# Computed nanobody variants against a LuxR C-terminal-related transcriptional regulator from Priestia

## The starting design and how it sits

The target was a LuxR C-terminal-related transcriptional regulator from Priestia, possibly one domain of the full protein. Proteins of this family typically bind DNA through a helix-turn-helix.

Target sequence: MDQKEELLIGIENVLCLASDLVKEVDRLERVEEECKFLKEQLFLHQFTEPERKVFTLALDGHSVSEMEKILFKGRSTIKKQRQSIMRKLQVSSMQEAIQKMREICSNMYSENGIFSYESRRDFI

The binder was a nanobody, a single antibody domain of 119 residues.

Starting binder sequence: QVQLVESGGGLVQPGGSLRLSCAASGSSFRIFIMGWYRQAPGEQRESVASMFDTGMSAYADSVKGRFTISRDNAKNTVALQMNSLKPEDTAVYYCHASSGRRGRYASYWGQGTQVTVSS

Predicted starting complex, target first:
């Protein structure tokens, strides 16, 4: 086998390895998305269904006026749901509530010595 | 841009059923809150049902128990199953998509589909 053939075989091997790595990356990305979805569902499980609706709209950035139209609820009812969420999470604003969800649903094991998940105790 | 196309309207007898469908263009379908609105002649447009990106739903009191909103993410569609139809349900039904991301309200409307419940 001459040097030209050896080089071509080497190039083919690298391309095969690259193809295998792309497939594995795709698989890992799918698993990661599934894990993120499950974390979100577990976080939301602590709330009642009306509270989950209000939290989801707040996370998306809807105003209270928009929530009234989407939920078919009055302002006082929506305010009551927001207060219940803040009480359950032991925070003083909906912005803090949203931040708490984002910290839990990110990769908490990537935090160096400080886990946002620690305020809710370790998940596992 | 988001484009919405409704279908499934028509003429039906009281007590009958219809299924409305709304096809949305664009890969961003998942982030929108989808809704159905209706407008009878001489009336203002009113909200009927909402479908959240997570699959949660909400309904106007006048349609609870009779109408069911659902979504199919594979087809980028939202549907409104309308049962036990009444003459009062006669209206043009509009599909609506909204998002409040980045504090800016985005709103898109379909052209509407006529539903007529004969008395």
């Amino acid at each position: 086998m001459d040097q030209k053939e050896e080089l071509l075989i080497g190039i083919e091997n690298v391309l095969c390895l690259a193809s295998d790595l792309v497939k594995e990356v795709d698989r890992l990305e799918r698993v990661e998305e599934e894990c993120k979805f499950l974390k979100e569902q577990l976080f939301l499980h602590q709330f009642t269904e009306p509270e989950r609706k209000v939290f989801t709209l707040a996370l998306d950035g809807h105003s209270v006026s928009e929530m009234e139209k989407i939920l078919f609820k009055g302002r006082s009812t929506i305010k009551k749901q927001r207060q219940s969420i803040m009480r359950k999470l032991q925070v003083s604003s909906m912005q803090e509530a949203i931040q708490k969800m984002r910290e839990i649903c990110s990769n908490m094991y990537s935090e160096n010595g400080i886990f946002s998940y620690e305020s809710r105790r370790d998940f596992i | 841009q988001v484009q919405l196309v409704e279908s499934g309207g028509g003429l039906v007898q009281p007590g009958g059923s219809l299924r409305l469908s709304c096809a949305a263009s664009g890969s961003s379908f998942r982030i929108f809150i989808m809704g159905w609105y209706r407008q009878a002649p001489g009336e203002q447009r009113e909200s009927v049902a909402s479908m959240f990106d997570t699959g949660m739903s909400a309904y106007a009191d006048s349609v609870k128990g009779r109408f069911t909103i659902s979504r199919d993410n594979a087809k980028n569609t939202v549907a409104l199953q309308m049962n036990s139809l009444k003459p009062e349900d006669t209206a043009v039904y509009y599909c609506h998509a909204s998002s409040g991301r980045r504090g800016r309200y985005a709103s898109y409307w379909g052209q509407g589909t006529q539903v007529t419940v004969s008395s």

Every structure and every outcome described here was computed by a prediction model; no assay was run. Residues were numbered sequentially along each chain, not by an antibody scheme.

In its modelled pose, the starting design met the target mostly through CDR2 and CDR3. In CDR2, binder F52 lay against target K53, T56, L57 and L71, while M56 rested on R52 and K53. The side chain of binder S50 hydrogen-bonded to the backbone of target I70, and the backbone of binder S57 to target K53. Binder S47, A58 and A60 gathered around target F72. In CDR3, the backbone of binder G100 hydrogen-bonded to target D60, R101 formed a salt bridge with the same aspartate, and Y105 sat against target H62. This design was the first running best.

## Mutant 1: S50L

With S50L in the binder, the mutant was likely a poorer binder than the running best, which therefore stayed in place. S50, in CDR2, had used its side chain to hydrogen-bond to the backbone of target I70. The model gave no trustworthy placement for L50, so no new contacts could be read. A plausible reason is polarity: leucine's hydrocarbon side chain cannot form the hydrogen bond that serine made.

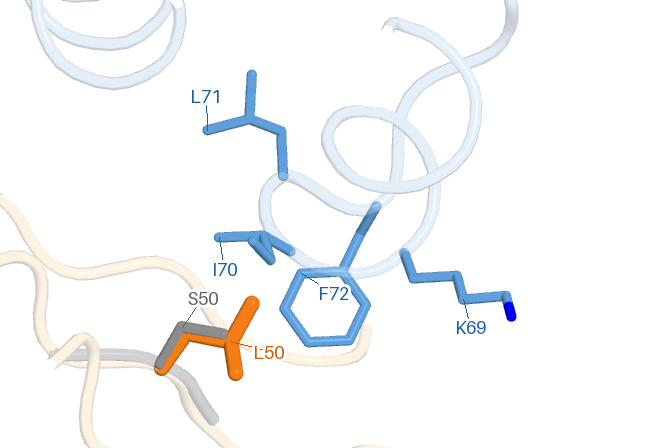
Binder S50L, with the old side chain in gray, the new one in orange and target residues K69, I70, L71 and F72 in blue, laid onto the running best's pose. In every panel, a dashed line is a polar contact in that particular model; the text counts only contacts that most of the models share.

## Mutant 2: F52L and G100E

Bearing the F52L and G100E substitutions, the mutant was predicted to bind the target less strongly, and the running best was kept. Binder F52 had covered target K53, T56, L57 and L71 from CDR2; binder G100 had supplied a backbone hydrogen bond to target D60 from CDR3. Neither replacement was placed reliably. Putting an acidic side chain near acidic D60 may have been unfavorable, but the two substitutions came together and their effects could not be separated here.

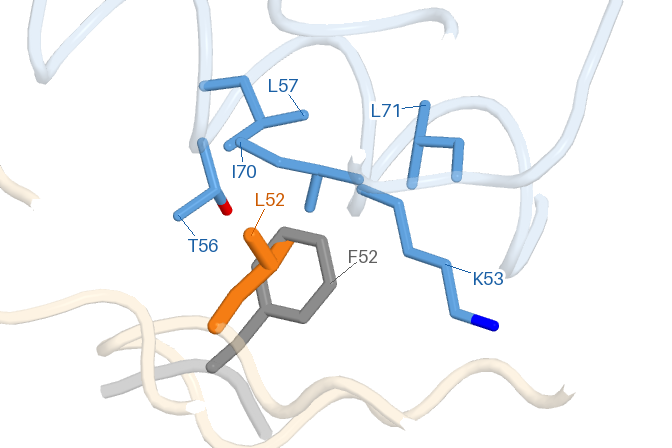
Binder F52L from the double mutant, laid onto the running best's pose, with target residues K53, T56, L57, I70 and L71.

## Mutant 3: G100P

Relative to the running best, G100P made the nanobody a poorer binder of the target, by prediction, and it was not carried forward. The residue replaced was again the CDR3 glycine whose backbone hydrogen-bonded to target D60. No dependable pose emerged for P100. Glycine is the smallest and most flexible residue, so the rigid, bulkier proline may not have suited this point in the loop.

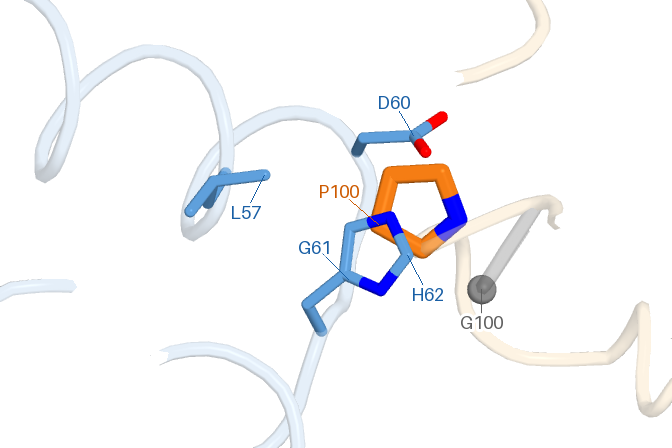
Binder G100P, laid onto the running best's pose, with target residues L57, D60, G61 and H62.

## Mutant 4: G100A

Let's talk about G100A. It was predicted to hurt binding to the target, so the starting design remained the running best. Alanine adds only a methyl group to glycine, yet the backbone hydrogen bond from binder position 100 to target D60 could no longer be confirmed, because the mutant's pose was uncertain. The inference is that even a small side chain was poorly accommodated here.

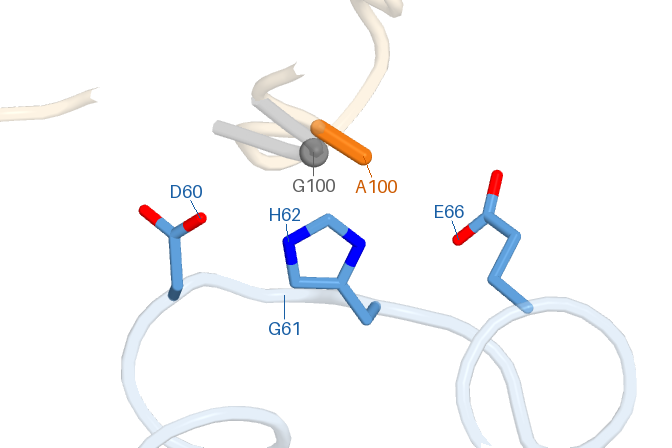
Binder G100A, laid onto the running best's pose, with target residues D60, G61, H62 and E66.

## Mutant 5: S99H

With S99H, the predicted affinity of the binder for the target fell, and the running best did not change. S99 is the CDR3 neighbor of G100 and had made only marginal contact with target D60. Where H99 would settle was left unresolved by the model. Histidine is much larger than serine, and that added bulk may have been hard to fit beside the target.

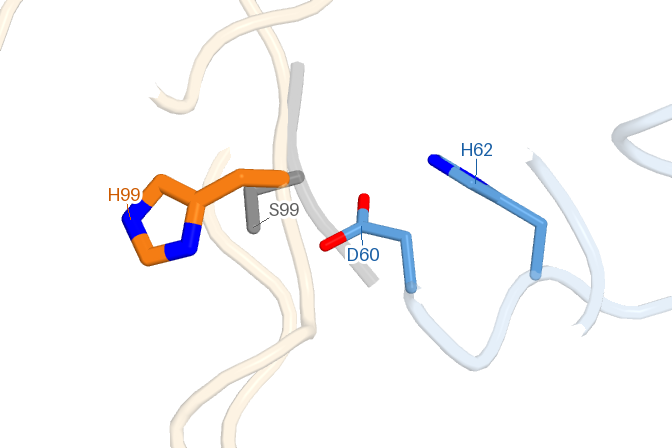
Binder S99H, laid onto the running best's pose, with target residues D60 and H62.

## Mutant 6: G100V

According to the prediction, G100V made the binder worse at holding the target, and the substitution was dropped. The running best still had glycine here, with its backbone hydrogen bond to target D60. The contacts of V100 could not be read with any confidence. Valine is bulkier than alanine, and its size may have been the difficulty in this tight stretch of CDR3.

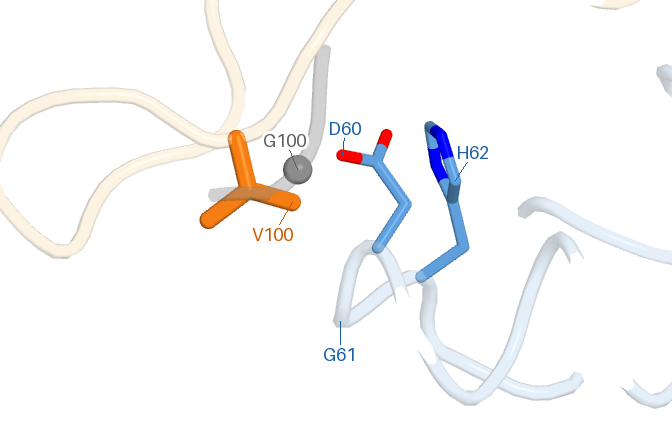
Binder G100V, laid onto the running best's pose, with target residues D60, G61 and H62.

## Mutant 7: S99Y

With S99Y in the binder, the mutant was likely a poorer binder than the running best, which was retained. Serine at this CDR3 position had only grazed target D60, so little direct contact was at stake. Y99 had no reliably modelled position. As with histidine, a large aromatic ring in place of a small side chain may have been too bulky for the site.

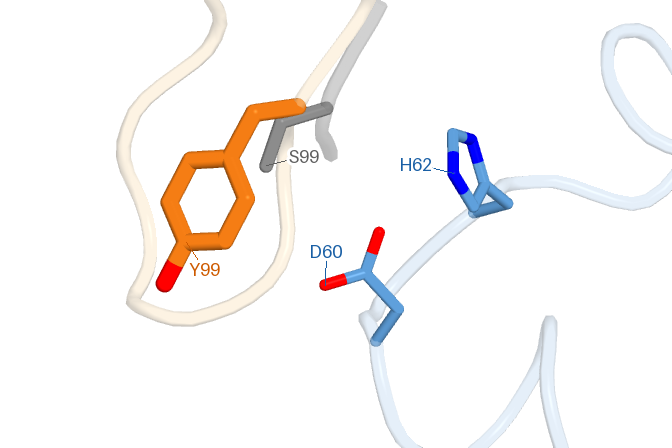
Binder S99Y, laid onto the running best's pose, with target residues D60 and H62.

## Mutant 8: Y105R

Bearing the Y105R substitution, the nanobody was predicted to bind the target more strongly, and it became the new running best. Y105, late in CDR3, had rested on target H62. R105 instead lay against target D60 and G61, although it also came near the like-charged R102 of the target. Elsewhere, binder D53 gained a hydrogen bond to target Q41, and binder S98 one to target D60. Arginine's positive charge beside acidic D60 may have helped, but the contacts do not separate that from the gains elsewhere.

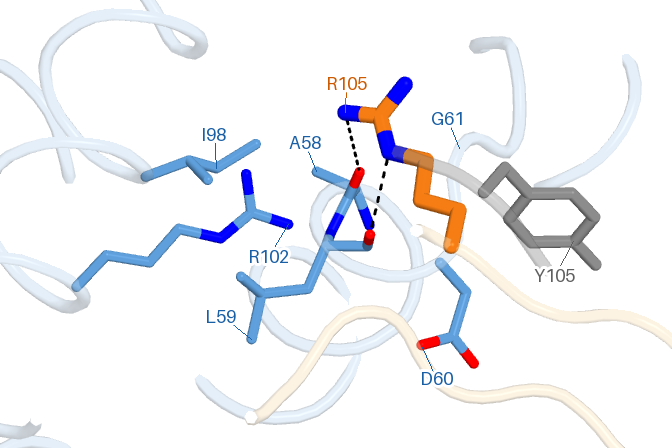
Binder Y105R, with the old binder laid onto the new pose and target residues A58, L59, D60, G61, I98 and R102.

## Mutant 9: R101L

Relative to the running best, R101L made the nanobody a far poorer binder of the target, by prediction, and the running best stood. In that design, CDR3 residue R101 packed along target E40 and formed a salt bridge with it, rather than with D60 as at the start. L101 could not be placed with confidence. Leucine carries no charge and cannot replace the salt bridge, which probably contributed to the large drop.

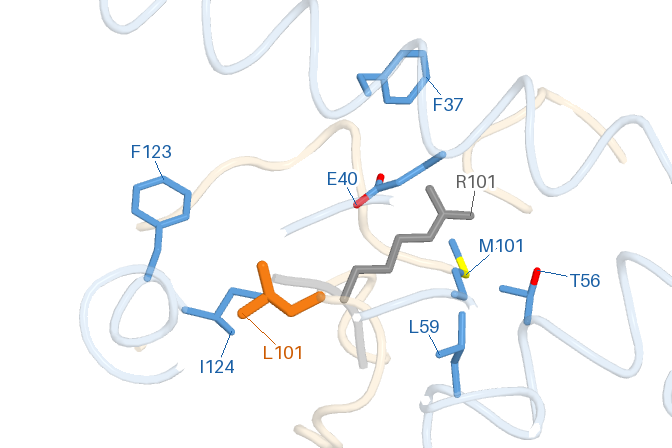
Binder R101L, laid onto the running best's pose, with target residues F37, E40, T56, L59, M101, F123 and I124.

## Mutant 10: R102T

Let's talk about R102T. It was predicted to leave binding to the target about the same, and the running best was not replaced. Binder R102, in CDR3, had formed salt bridges with target E33 and E40 and lain against K36 and E40; T102 held no lasting contact. Binder R30 also left target F37, D53 lost its hydrogen bond to Q41, and R105 moved off G61. In exchange, binder R105 gained a salt bridge with target E66, which may have offset part of the loss. The contacts do not fully explain so even a result.

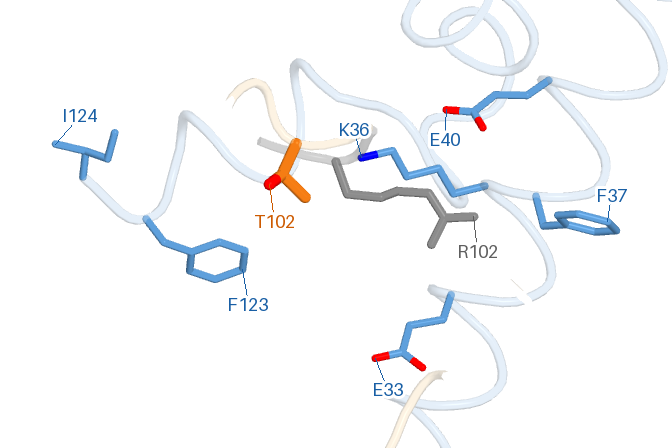
Binder R102T with target residues E33, K36, F37, E40, F123 and I124.

## Mutant 11: S57T

With S57T, the predicted affinity of the binder for the target rose, and this mutant became the running best. Position 57 is in CDR2, where the binder's backbone hydrogen-bonded to target K53. That bond was the same with threonine as with serine, and no other contact was seen to change. The modelled contacts therefore do not explain the improvement.

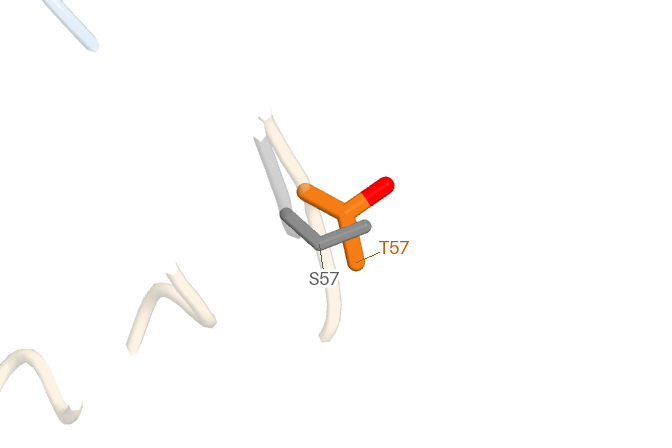
Binder S57T, with no target residue close enough to be drawn.

## Mutant 12: F52L

According to the prediction, F52L made the binder far worse at holding the target, so F52 was kept in the running best. This time the substitution was made alone. L52 still touched target K53, T56 and L57 but no longer reached L71. Binder I33 came away from T56, D53 lost its hydrogen bond to Q41 and sat near like-charged D60, and S98 lost its bond to D60. New contacts, from binder S50 to the backbone of I70 and from R105 to E66, did not make up for this. Leucine is smaller than phenylalanine and lacks its aromatic ring, so it probably filled this largely hydrophobic patch less well.

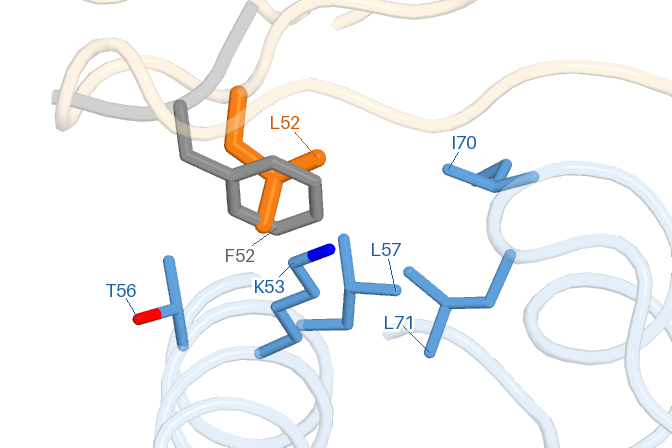
Binder F52L with target residues K53, T56, L57, I70 and L71.

## Mutant 13: M56E

With M56E in the binder, the mutant was likely a better binder than the running best, and it took that place. M56, in CDR2, had lain across target E49, R52 and K53. E56 kept its contacts with E49 and K53 and formed a salt bridge with R52, at the cost of sitting near the like-charged E49. Binder R102 also came close to target K36, another pair of like charges. The likely benefit was the acidic side chain's attraction to basic R52.

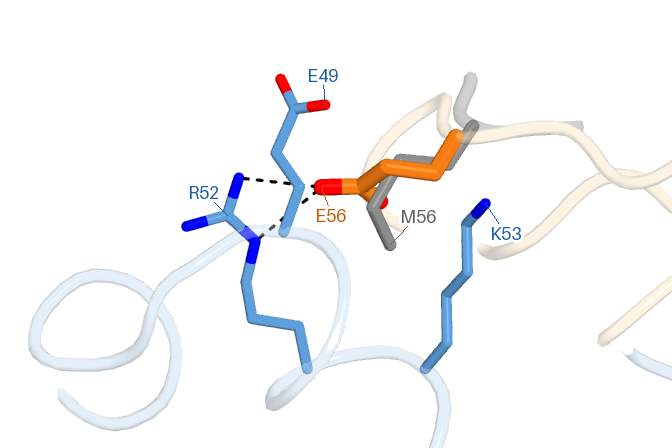
Binder M56E with target residues E49, R52 and K53.

## Mutant 14: R105Y

Bearing the R105Y substitution, the nanobody was predicted to bind the target with about the same strength, and the running best was unchanged. This restored the starting residue at position 105 in a binder that now differed elsewhere. R105 had rested on target D60 and G61; Y105 kept only D60. Tyrosine's aromatic ring may have made up for the lost charge in this setting.

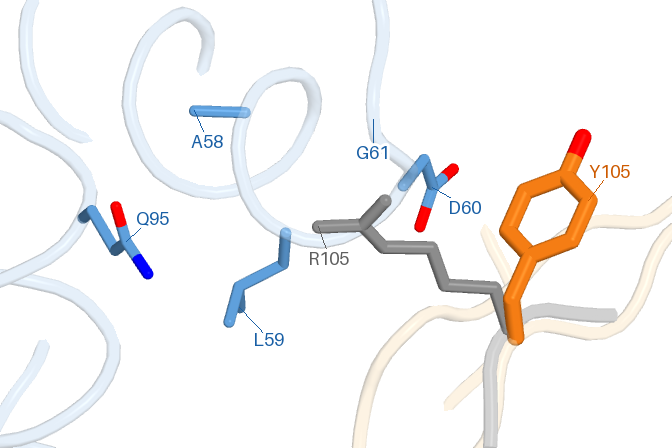
Binder R105Y with target residues A58, L59, D60, G61 and Q95.

## Mutant 15: I33L and D53S

Relative to the running best, I33L and D53S together made the nanobody a better binder of the target, by prediction, and the double mutant was carried forward. In CDR1, I33 had packed against target T56 and L57, whereas L33 touched T56, L57 and D60 only lightly. In CDR2, D53 had hydrogen-bonded to target Q41, and S53 did so through its backbone. Binder R101 gained a hydrogen bond to Q41, R102 packed on E40, and R105 hydrogen-bonded to the backbone of L59, while A58 left F72. Removing an acidic side chain near an acidic part of the target may have helped, but neither substitution was tested alone.

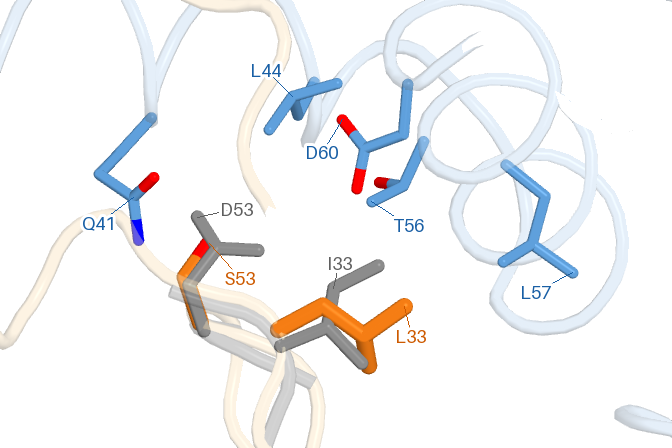
Binder I33L and D53S with target residues Q41, L44, T56, L57 and D60.

## The overall best design

The last mutant was the overall best, predicted to bind far more strongly than the starting design. It combined I33L, D53S, M56E, S57T and Y105R.

Final binder sequence: QVQLVESGGGLVQPGGSLRLSCAASGSSFRIFLMGWYRQAPGEQRESVASMFSTGETAYADSVKGRFTISRDNAKNTVALQMNSLKPEDTAVYYCHASSGRRGRRASYWGQGTQVTVSS

Its interface was modelled with confidence. Binder F52 still covered K53, T56, L57 and L71 of the target, while R101 and R102 paired with its acidic residues E33 and E40. Binder R30 formed a salt bridge with target E34, and G100 kept its backbone hydrogen bond to D60.

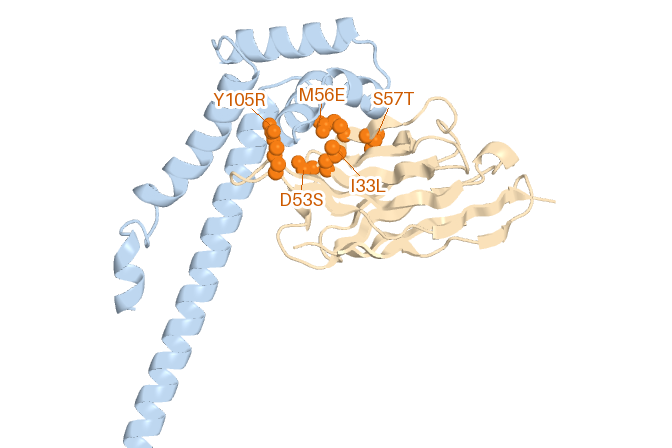
The whole final complex, with the target in pale blue, the binder in pale orange and the side chains that differ from the start as orange spheres.

## What this target wants from a binder

The predictions favor a large aromatic side chain at binder position 52, against target K53, T56, L57 and L71; leucine alone there was far worse. They also favor arginine at 101, facing target E40. Arginine at 102 made similar salt bridges, yet threonine cost little, so charge there looks less critical.

Position 100 is best left as glycine: proline, alanine and valine each lowered predicted binding, and glutamate failed in a pair. Position 99 favors a small residue over histidine or tyrosine. Serine was preferred to leucine at 50, though its hydrogen bond was not a lasting feature of the later designs.

At 56, an acidic side chain suits target R52 despite nearby E49. Threonine is favored at 57 for reasons the contacts do not show. Position 105 depends on context: arginine improved on tyrosine early, but the two were about equal later. L33 and S53 are favored only as a pair. What to avoid, on these predictions, is bulk at 99 and 100, and loss of the aromatic ring at 52 or the charge at 101.